Designing a minibinder for a Rhizobium Lrp/AsnC regulator

The target is an Lrp/AsnC family transcriptional regulator from Rhizobium.

Target sequence: MLDERDRKLLDILQGDAGISVTALADAVALSVSACSRRIQRLEDSGHIARRIVVLDRRKMGVPTTVYALIKTAHHADEWIERFKRAITDIPEIVEAHRLTGNHDYILKIVLPSVEHYDVIYKTIVRRVELFDVAASISMEELKSGMAIPVGYAV

Starting binder: SKEEEENKKYSEQVLIIAKLLKNRFEEKGFEVIVKTEDTGGNSFSVSVSPDYEKKIATIVIRIPL

Backbone model:
Amino acid sequence: MLDERDRKLLDILQGDAGISVTALADAVALSVSACSRRIQRLEDSGHIARRIVVLDRRKMGVPTTVYALIKTAHHADEWIERFKRAITDIPEIVEAHRLTGNHDYILKIVLPSVEHYDVIYKTIVRRVELFDVAASISMEELKSGMAIPVGYAV
Amino acid sequence: SKEEEENKKYSEQVLIIAKLLKNRFEEKGFEVIVKTEDTGGNSFSVSVSPDYEKKIATIVIRIPL
């Protein structure tokens, strides 16, 4: 079970994983040793799943984001398996979901420019037949980040 | 205005994607049908719907007109 200090600790860590244990302990009003033990428990329980570094996509040369919505007539497991392999092998596809509703899949694609979208499309269709694909260019990033709200955890 | 500059920029980018997709499908022997739809606002997309049996691909360009 999580208490309020656990929630605050997790919230700070997911916003700044490079914070020192000393600074984190101060922020949650714990000793360094008590803070360290709580972090270890939260890692052992799996509340802290993994630690990652988030890169600036513009500095990494992929400032353009395109969302591709796909509607397919294929629902056989063999097609789905091939599709999953095809998108897994494409590093420009940074997120993919299977959806309910009018489209079956959404892909988030980061690119050097919109011209590069054609290269990604070509790479996918060499491996699987795509049917209806709609591409939308991200015009403005209104909210971004990987932070999970901590208030629902018990 | 800022809105007019954005409409021109993103309409041009959507048209670039449409042209590249059209060329790709023509190289594969498809007949390509291009349609343009007015979004009535600040909205921009391009879709392609290939029919591999008939060798016809429909590209729909959605931009403010």

All structures and outcomes here are computed predictions, with nothing measured experimentally.

The first trial changes the binder's Q to L at position 13, I to V at position 17 and F to Y at position 25. On its first helix, Q13 touches target V114, I17 meets target V114, Y117 and I137, and F25 rests against target Y121. How does the bound state respond?

It is predicted to be destabilised, so the starting binder remains the working design. L13 adds target I137 and Y25 hydrogen bonds to target Y121, but V17 reaches only target Y117. Shortening this side chain may cost more than the other contacts repay.

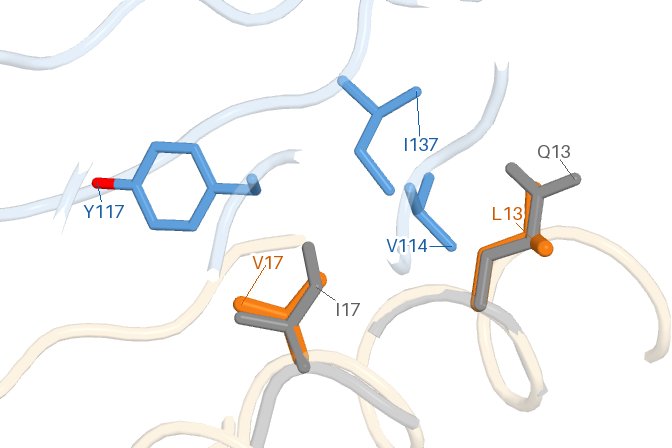
I to V at position 17 and Q to L at position 13 beside target V114, Y117 and I137, with old side chains gray, new ones orange and target residues blue. In every panel, a dashed line is a polar contact in that particular model; the text follows the consensus of the predictions, so the two can differ.

Take I to V at position 17, L to Y at position 21 and S to F at position 45. I17 occupies its hydrophobic patch, L21 touches target Y121, and S45, on the second strand, grazes target A135 and S136. Would binding remain the same?

No, predicted binding decreases. The variant cannot be placed reliably, so its contacts are unknown. Valine at 17 is again a suspect, though not isolated.

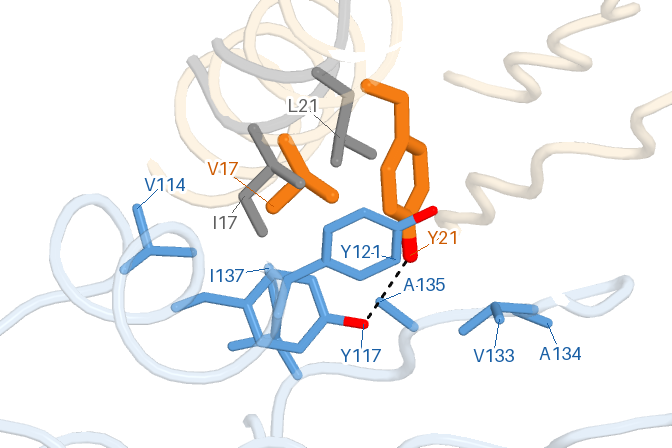
L to Y at position 21 and I to V at position 17, with target V114, Y117, Y121 and I137.

Consider S to D at position 45, V to Q at position 46 and V to F at position 48. Beside the lightly engaged S45, V46 and V48 form backbone hydrogen bonds with target A135 and V133, and V48 touches target Y121. Does affinity go up or down?

Far down, according to the prediction, and no dependable pose emerges. Valine favors strands, so replacing two may disturb the pairing with the target's strand.

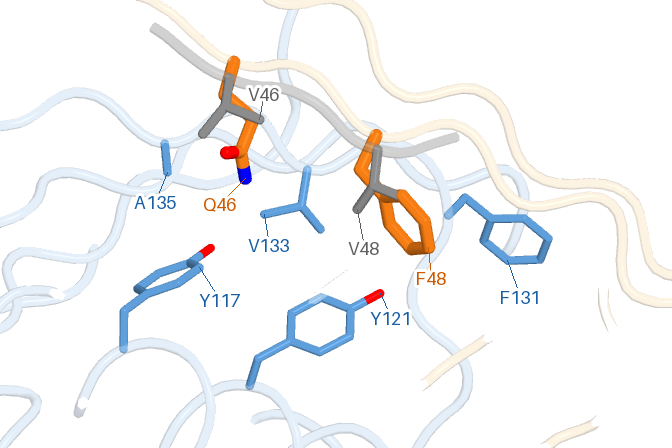
V to F at position 48 and V to Q at position 46, overlaid on the earlier pose near target Y121, V133 and A135.

Now come Q to I at position 13, F to W at position 25 and S to W at position 45. The original residues touch target V114, meet target Y121 and skim the target's strand, respectively. Would this disrupt binding?

Yes, modelled binding is weaker. Two tryptophans might crowd the interface, but the pose is too uncertain to tell.

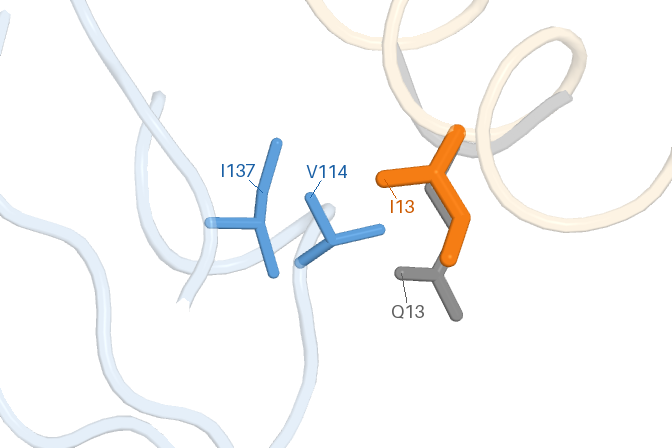
Q to I at position 13, with target V114 and I137.

The binder's L20 lies against E115 and D118 on the target's helix. What is the effect of L to A at position 20?

Neutral, as computed, and leucine stays. A20 retains only target D118, while binder Y52 picks up target F131. A large hydrophobic side chain apparently contributes little beside these acidic residues.

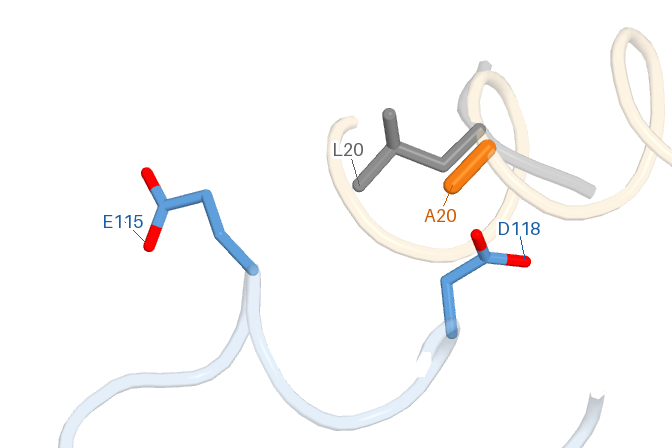
L to A at position 20, with target E115 and D118.

Evaluate I to L at position 16, L to I at position 21 and K to M at position 28. I16 touches target V114 and E115, L21 meets target Y121, and K28 has no lasting contact. Better binder, worse or equivalent?

Equivalent in the prediction, so nothing is carried forward. L16 keeps only target E115, I21 shifts to target Y117, and M28 stays unengaged. Aliphatic replacements of similar size seem tolerable.

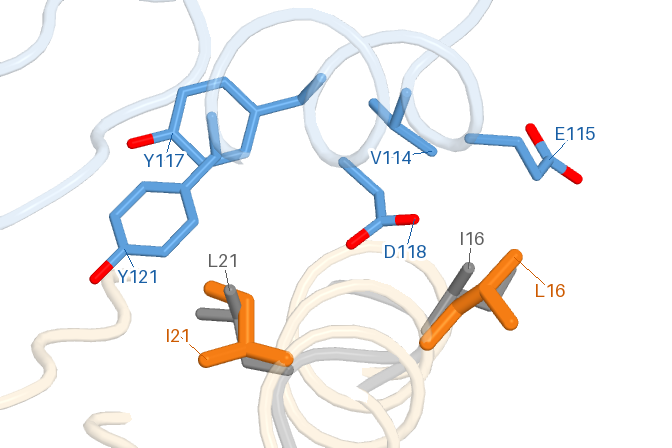
I to L at position 16 and L to I at position 21, with target V114, E115, Y117 and Y121.

The next trial makes E to H at position 6, I to F at position 16 and S to N at position 45. E6 brushes target M139, I16 covers target V114 and E115, and S45 skims the target's strand. How would you characterise the impact on the bound state?

It is predicted to be greatly destabilised. Without a trustworthy pose, contacts cannot explain this, although phenylalanine may be too bulky at 16.

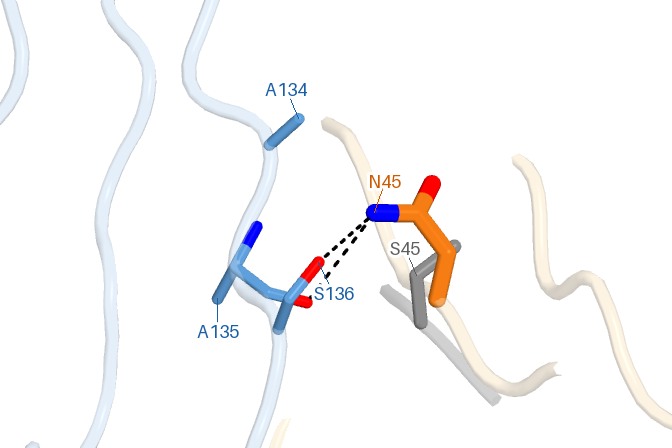
S to N at position 45, with target A134, A135 and S136.

Binder L21 leans on target Y121. If L to Q at position 21 were the only difference from the working design, would binding remain the same?

No, it is predicted to increase, and the substitution is kept. Q21 only grazes target Y117, D118 and Y121, so the contacts do not explain the gain. A polar amide may suit the neighborhood of an aspartate better than leucine does.

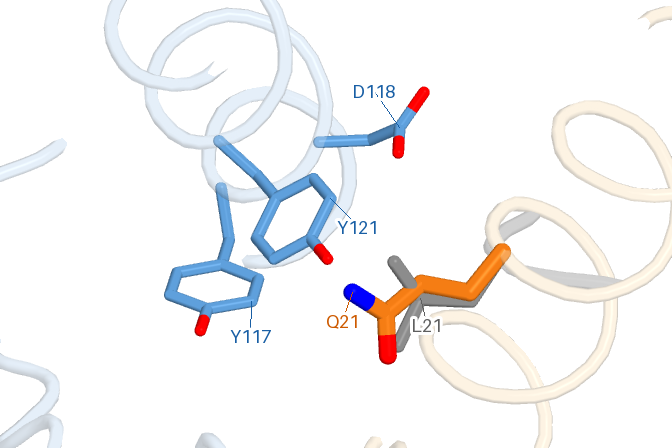
L to Q at position 21, with target Y117, D118 and Y121.

Consider V to I at position 14, L to E at position 15 and R to L at position 24. V14 scarcely reaches target I137, and L15 has no steady partner. R24 forms a salt bridge with target D118 but lies against the similarly charged target K122. Is affinity pushed up or down?

Predicted affinity goes up, and all three join the working design. I14 settles against target I137, L24 meets target Y121 and K122, and E15 stays free. Target Y121 also gains binder Q21 and loses binder V48. Better packing and less repulsion may outweigh the lost salt bridge, though the credit cannot be divided.

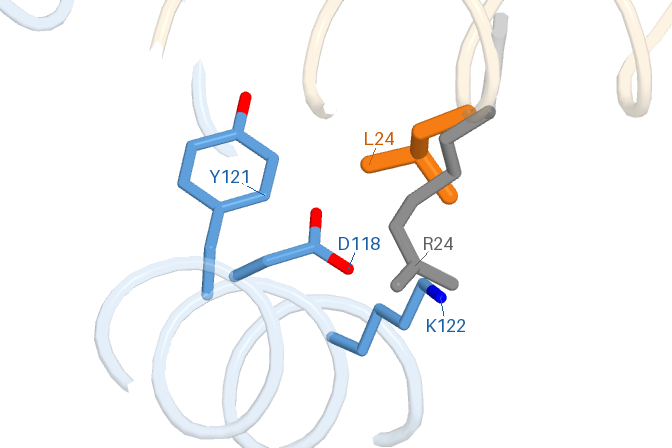
R to L at position 24, with target D118, Y121 and K122.

Binder L20 touches target E115 and D118, and binder L24 touches target Y121 and K122. Would L to F at position 20 with L to V at position 24 disrupt binding?

Yes, computed binding suffers. Both residues keep their partners, so the contacts offer no explanation. Valine branches close to the backbone and may support the helix less well.

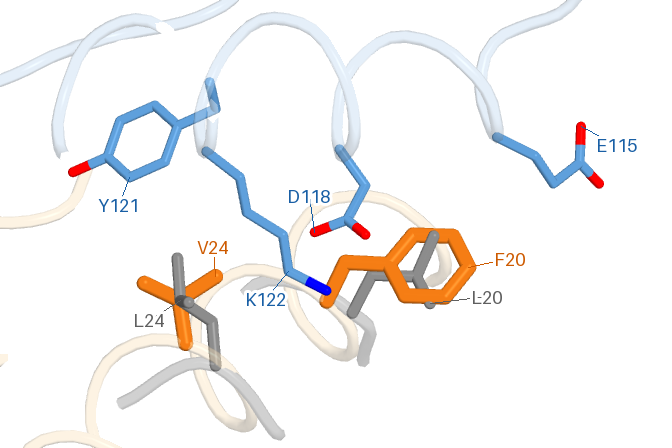
L to V at position 24 and L to F at position 20, with target E115, D118, Y121 and K122.

Starting from those same leucines and contacts, what is the effect of L to N at position 20 with L to I at position 24?

Negative for predicted binding. N20 keeps only target D118, while I24 touches target D118, Y121 and K122. Both replacements favor helices less than leucine does, which may account for the loss.

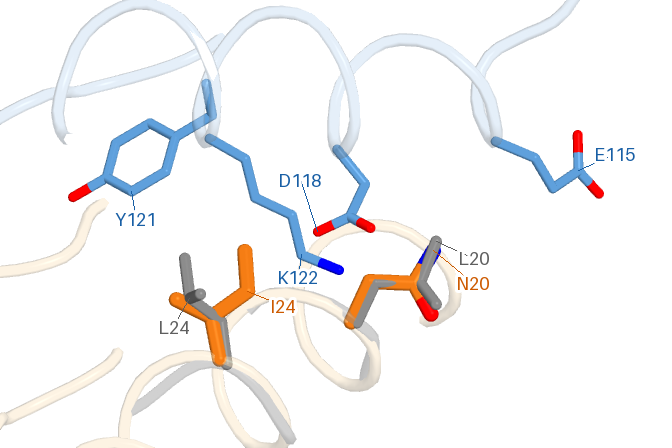
L to I at position 24 and L to N at position 20, with target E115, D118, Y121 and K122.

T39 sits in a binder loop without steady target contact. Does T to S at position 39 give a better, worse or equivalent binder?

An equivalent one, as modelled, and threonine stays. S39 is equally unengaged, so the missing methyl group probably matters little.

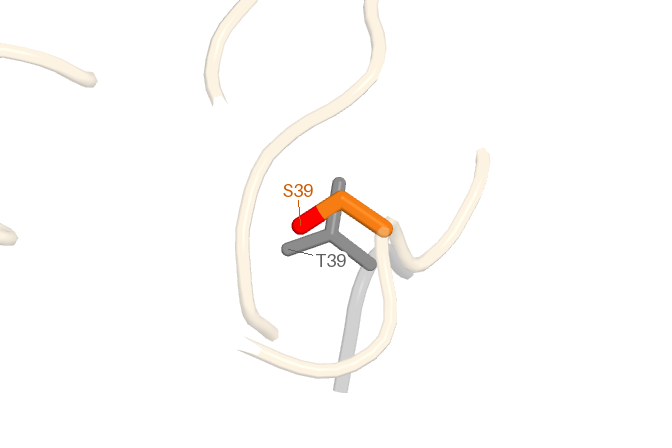
T to S at position 39, with no target residue near enough to draw.

Binder F25 rests against target Y121, while binder K28 has no regular partner. What do F to Y at position 25 and K to L at position 28 do to the bound state?

They are predicted to stabilise it, and both are kept. Y25 retains the ring contact and adds a hydrogen bond to target Y121, which regains binder V48 and loses binder Q21. L28 remains unengaged. The hydroxyl plausibly helps, with its benefit masked in the first trial, but leucine could also steady the helix.

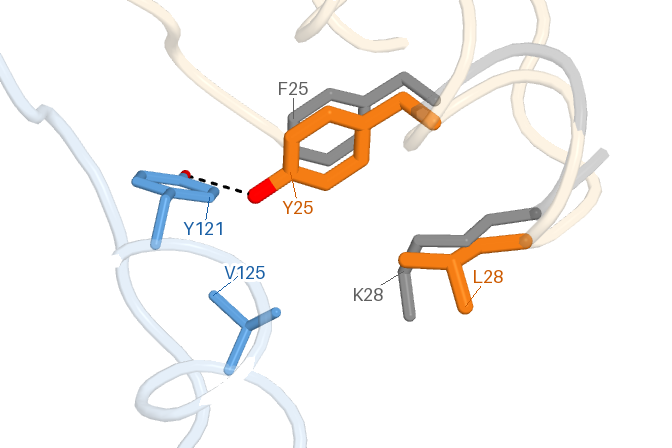
F to Y at position 25 and K to L at position 28, with target Y121 and V125.

Take L to F at position 20, L to I at position 24 and S to H at position 47. The leucines lie along the target's helix, and S47 touches target A134. Would binding stay the same?

No, it is expected to decrease. All three keep their partners, and binder V46 and P50 even gain packing against target A135 and L130, respectively. The contacts leave the loss unexplained, though replacing L24 is a recurring suspect.

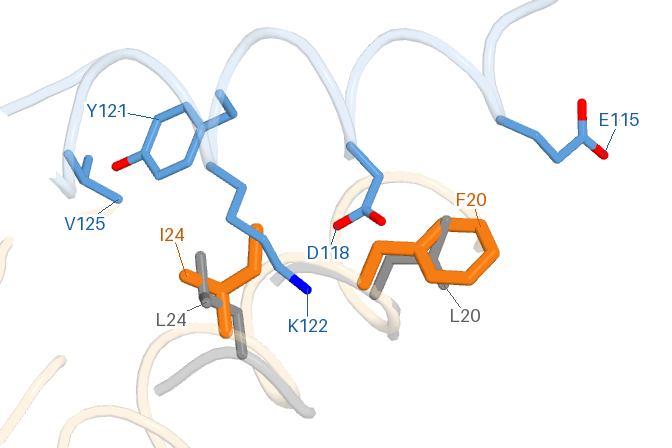
L to I at position 24 and L to F at position 20, with target E115, D118, Y121 and K122.

Binder I16 sits against target V114 and E115. Does I to Y at position 16 move affinity up or down?

Down, in the prediction. Y16 keeps target E115 and loses V114. Leucine loses that contact too without an evident penalty, so the ring's bulk or shape is the likelier problem.

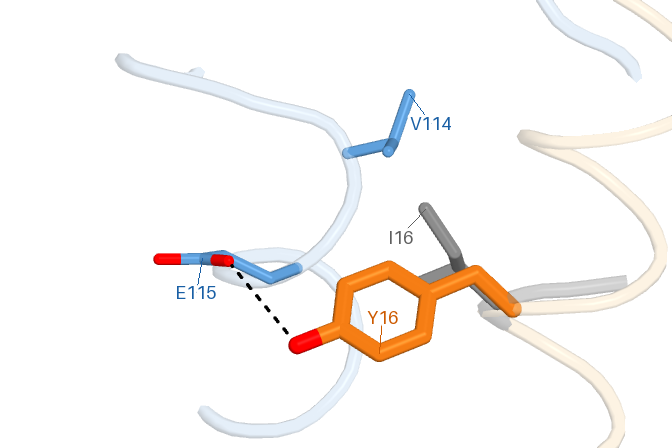
I to Y at position 16, with target V114 and E115.

Next are S to L at position 49, Y to K at position 52 and V to I at position 60. S49 hydrogen bonds to target D132. Y52, in a loop, touches target E129 and F131 and hydrogen bonds to the backbone of target L130. V60, on the third strand, has no steady contact. Would binding be disrupted?

No, predicted binding is enhanced, and all three are kept. L49 lies against target D132, while K52 and I60 have no lasting partners. Binder F30 and P50 now reach target L130, and V48 shifts its packing from target Y121 to V133. This hydrophobic rearrangement may repay the lost hydrogen bonds.

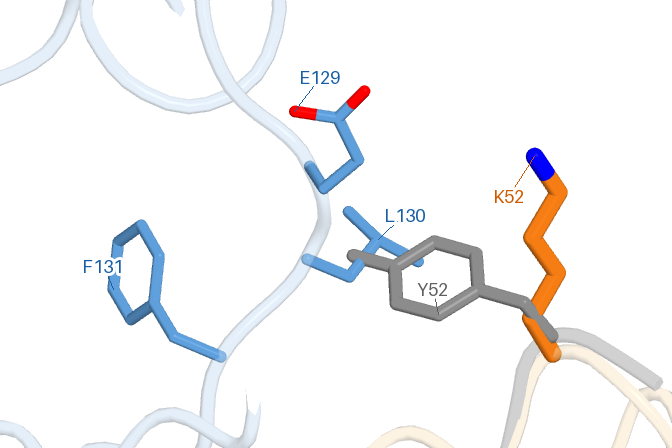
Y to K at position 52, with target E129, L130 and F131.

Binder E6 now rests against target M139. What is the effect of E to Q at position 6?

Neutral, by prediction, so glutamate stays. Q6 makes the same contact, suggesting that charge matters little here.

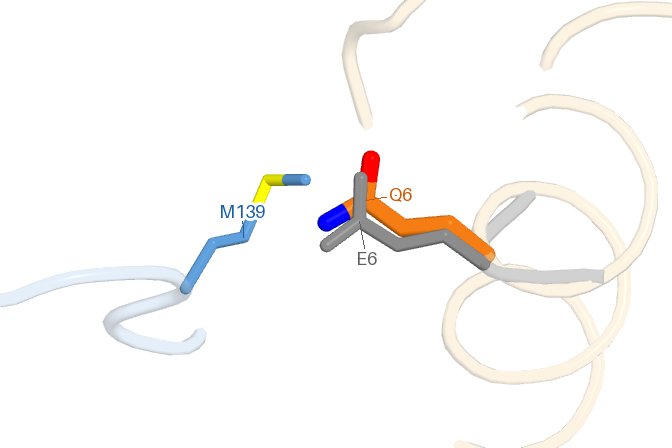
E to Q at position 6, with target M139.

Evaluate Q to E at position 13 with N to K at position 42. Q13 now touches target V114 and I137, and N42, in a loop, brushes target M139. Better, worse or equivalent?

Equivalent, as computed, and neither is kept. E13 holds both partners, K42 has none, and binder Y10 gains a hydrogen bond to the backbone of target M139. Glutamate's resemblance to glutamine probably preserves the fit.

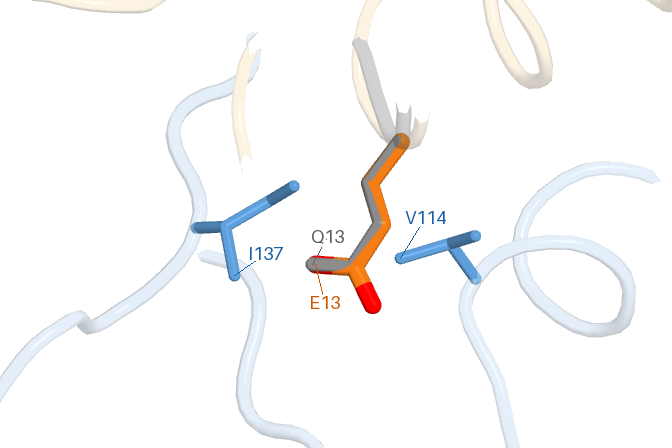
Q to E at position 13, with target V114 and I137.

The best design is the resulting working design, predicted to bind far better than the start and with a confidently modelled interface. It carries I14, E15, Q21, L24, Y25, L28, L49, K52 and I60.

Final binder: SKEEEENKKYSEQIEIIAKLQKNLYEELGFEVIVKTEDTGGNSFSVSVLPDKEKKIATIIIRIPL

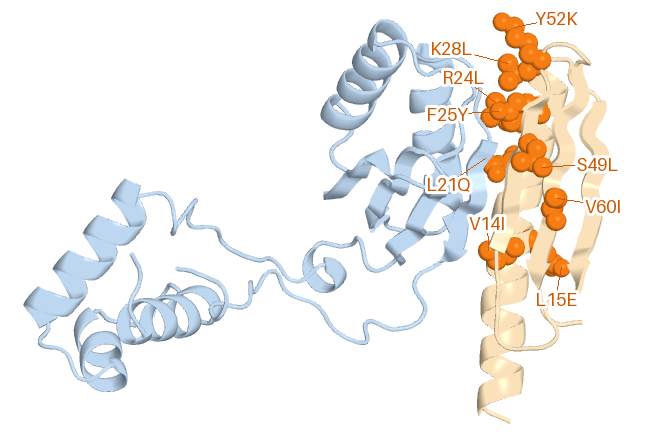
The final complex, with the target pale blue, the binder pale orange and side chains that differ from the start as orange spheres.

The predictions favor a binder that lays a helix across the target's hydrophobic surface and pairs a strand with its backbone. On the helix, Y10, I14 and I17 together cover target V114, Y117, I137 and M139. Position 16 suits a medium aliphatic side chain, and position 21 prefers glutamine to leucine, the only gain isolated by a single substitution. Leucine at 24 and tyrosine at 25 are favored around target Y121. Binder V46 and V48 supply the backbone hydrogen bonds to target A135 and V133, while binder Y25, F30 and P50 gather around target L130.

The predictions tolerate conservative changes at 6, 13 and 39 and alanine at 20, but disfavor aromatic rings at 16. With less certainty, because these substitutions come in groups, they also argue against shortening I17, placing valine or isoleucine at 24, and putting larger side chains at 45, 46 or 48.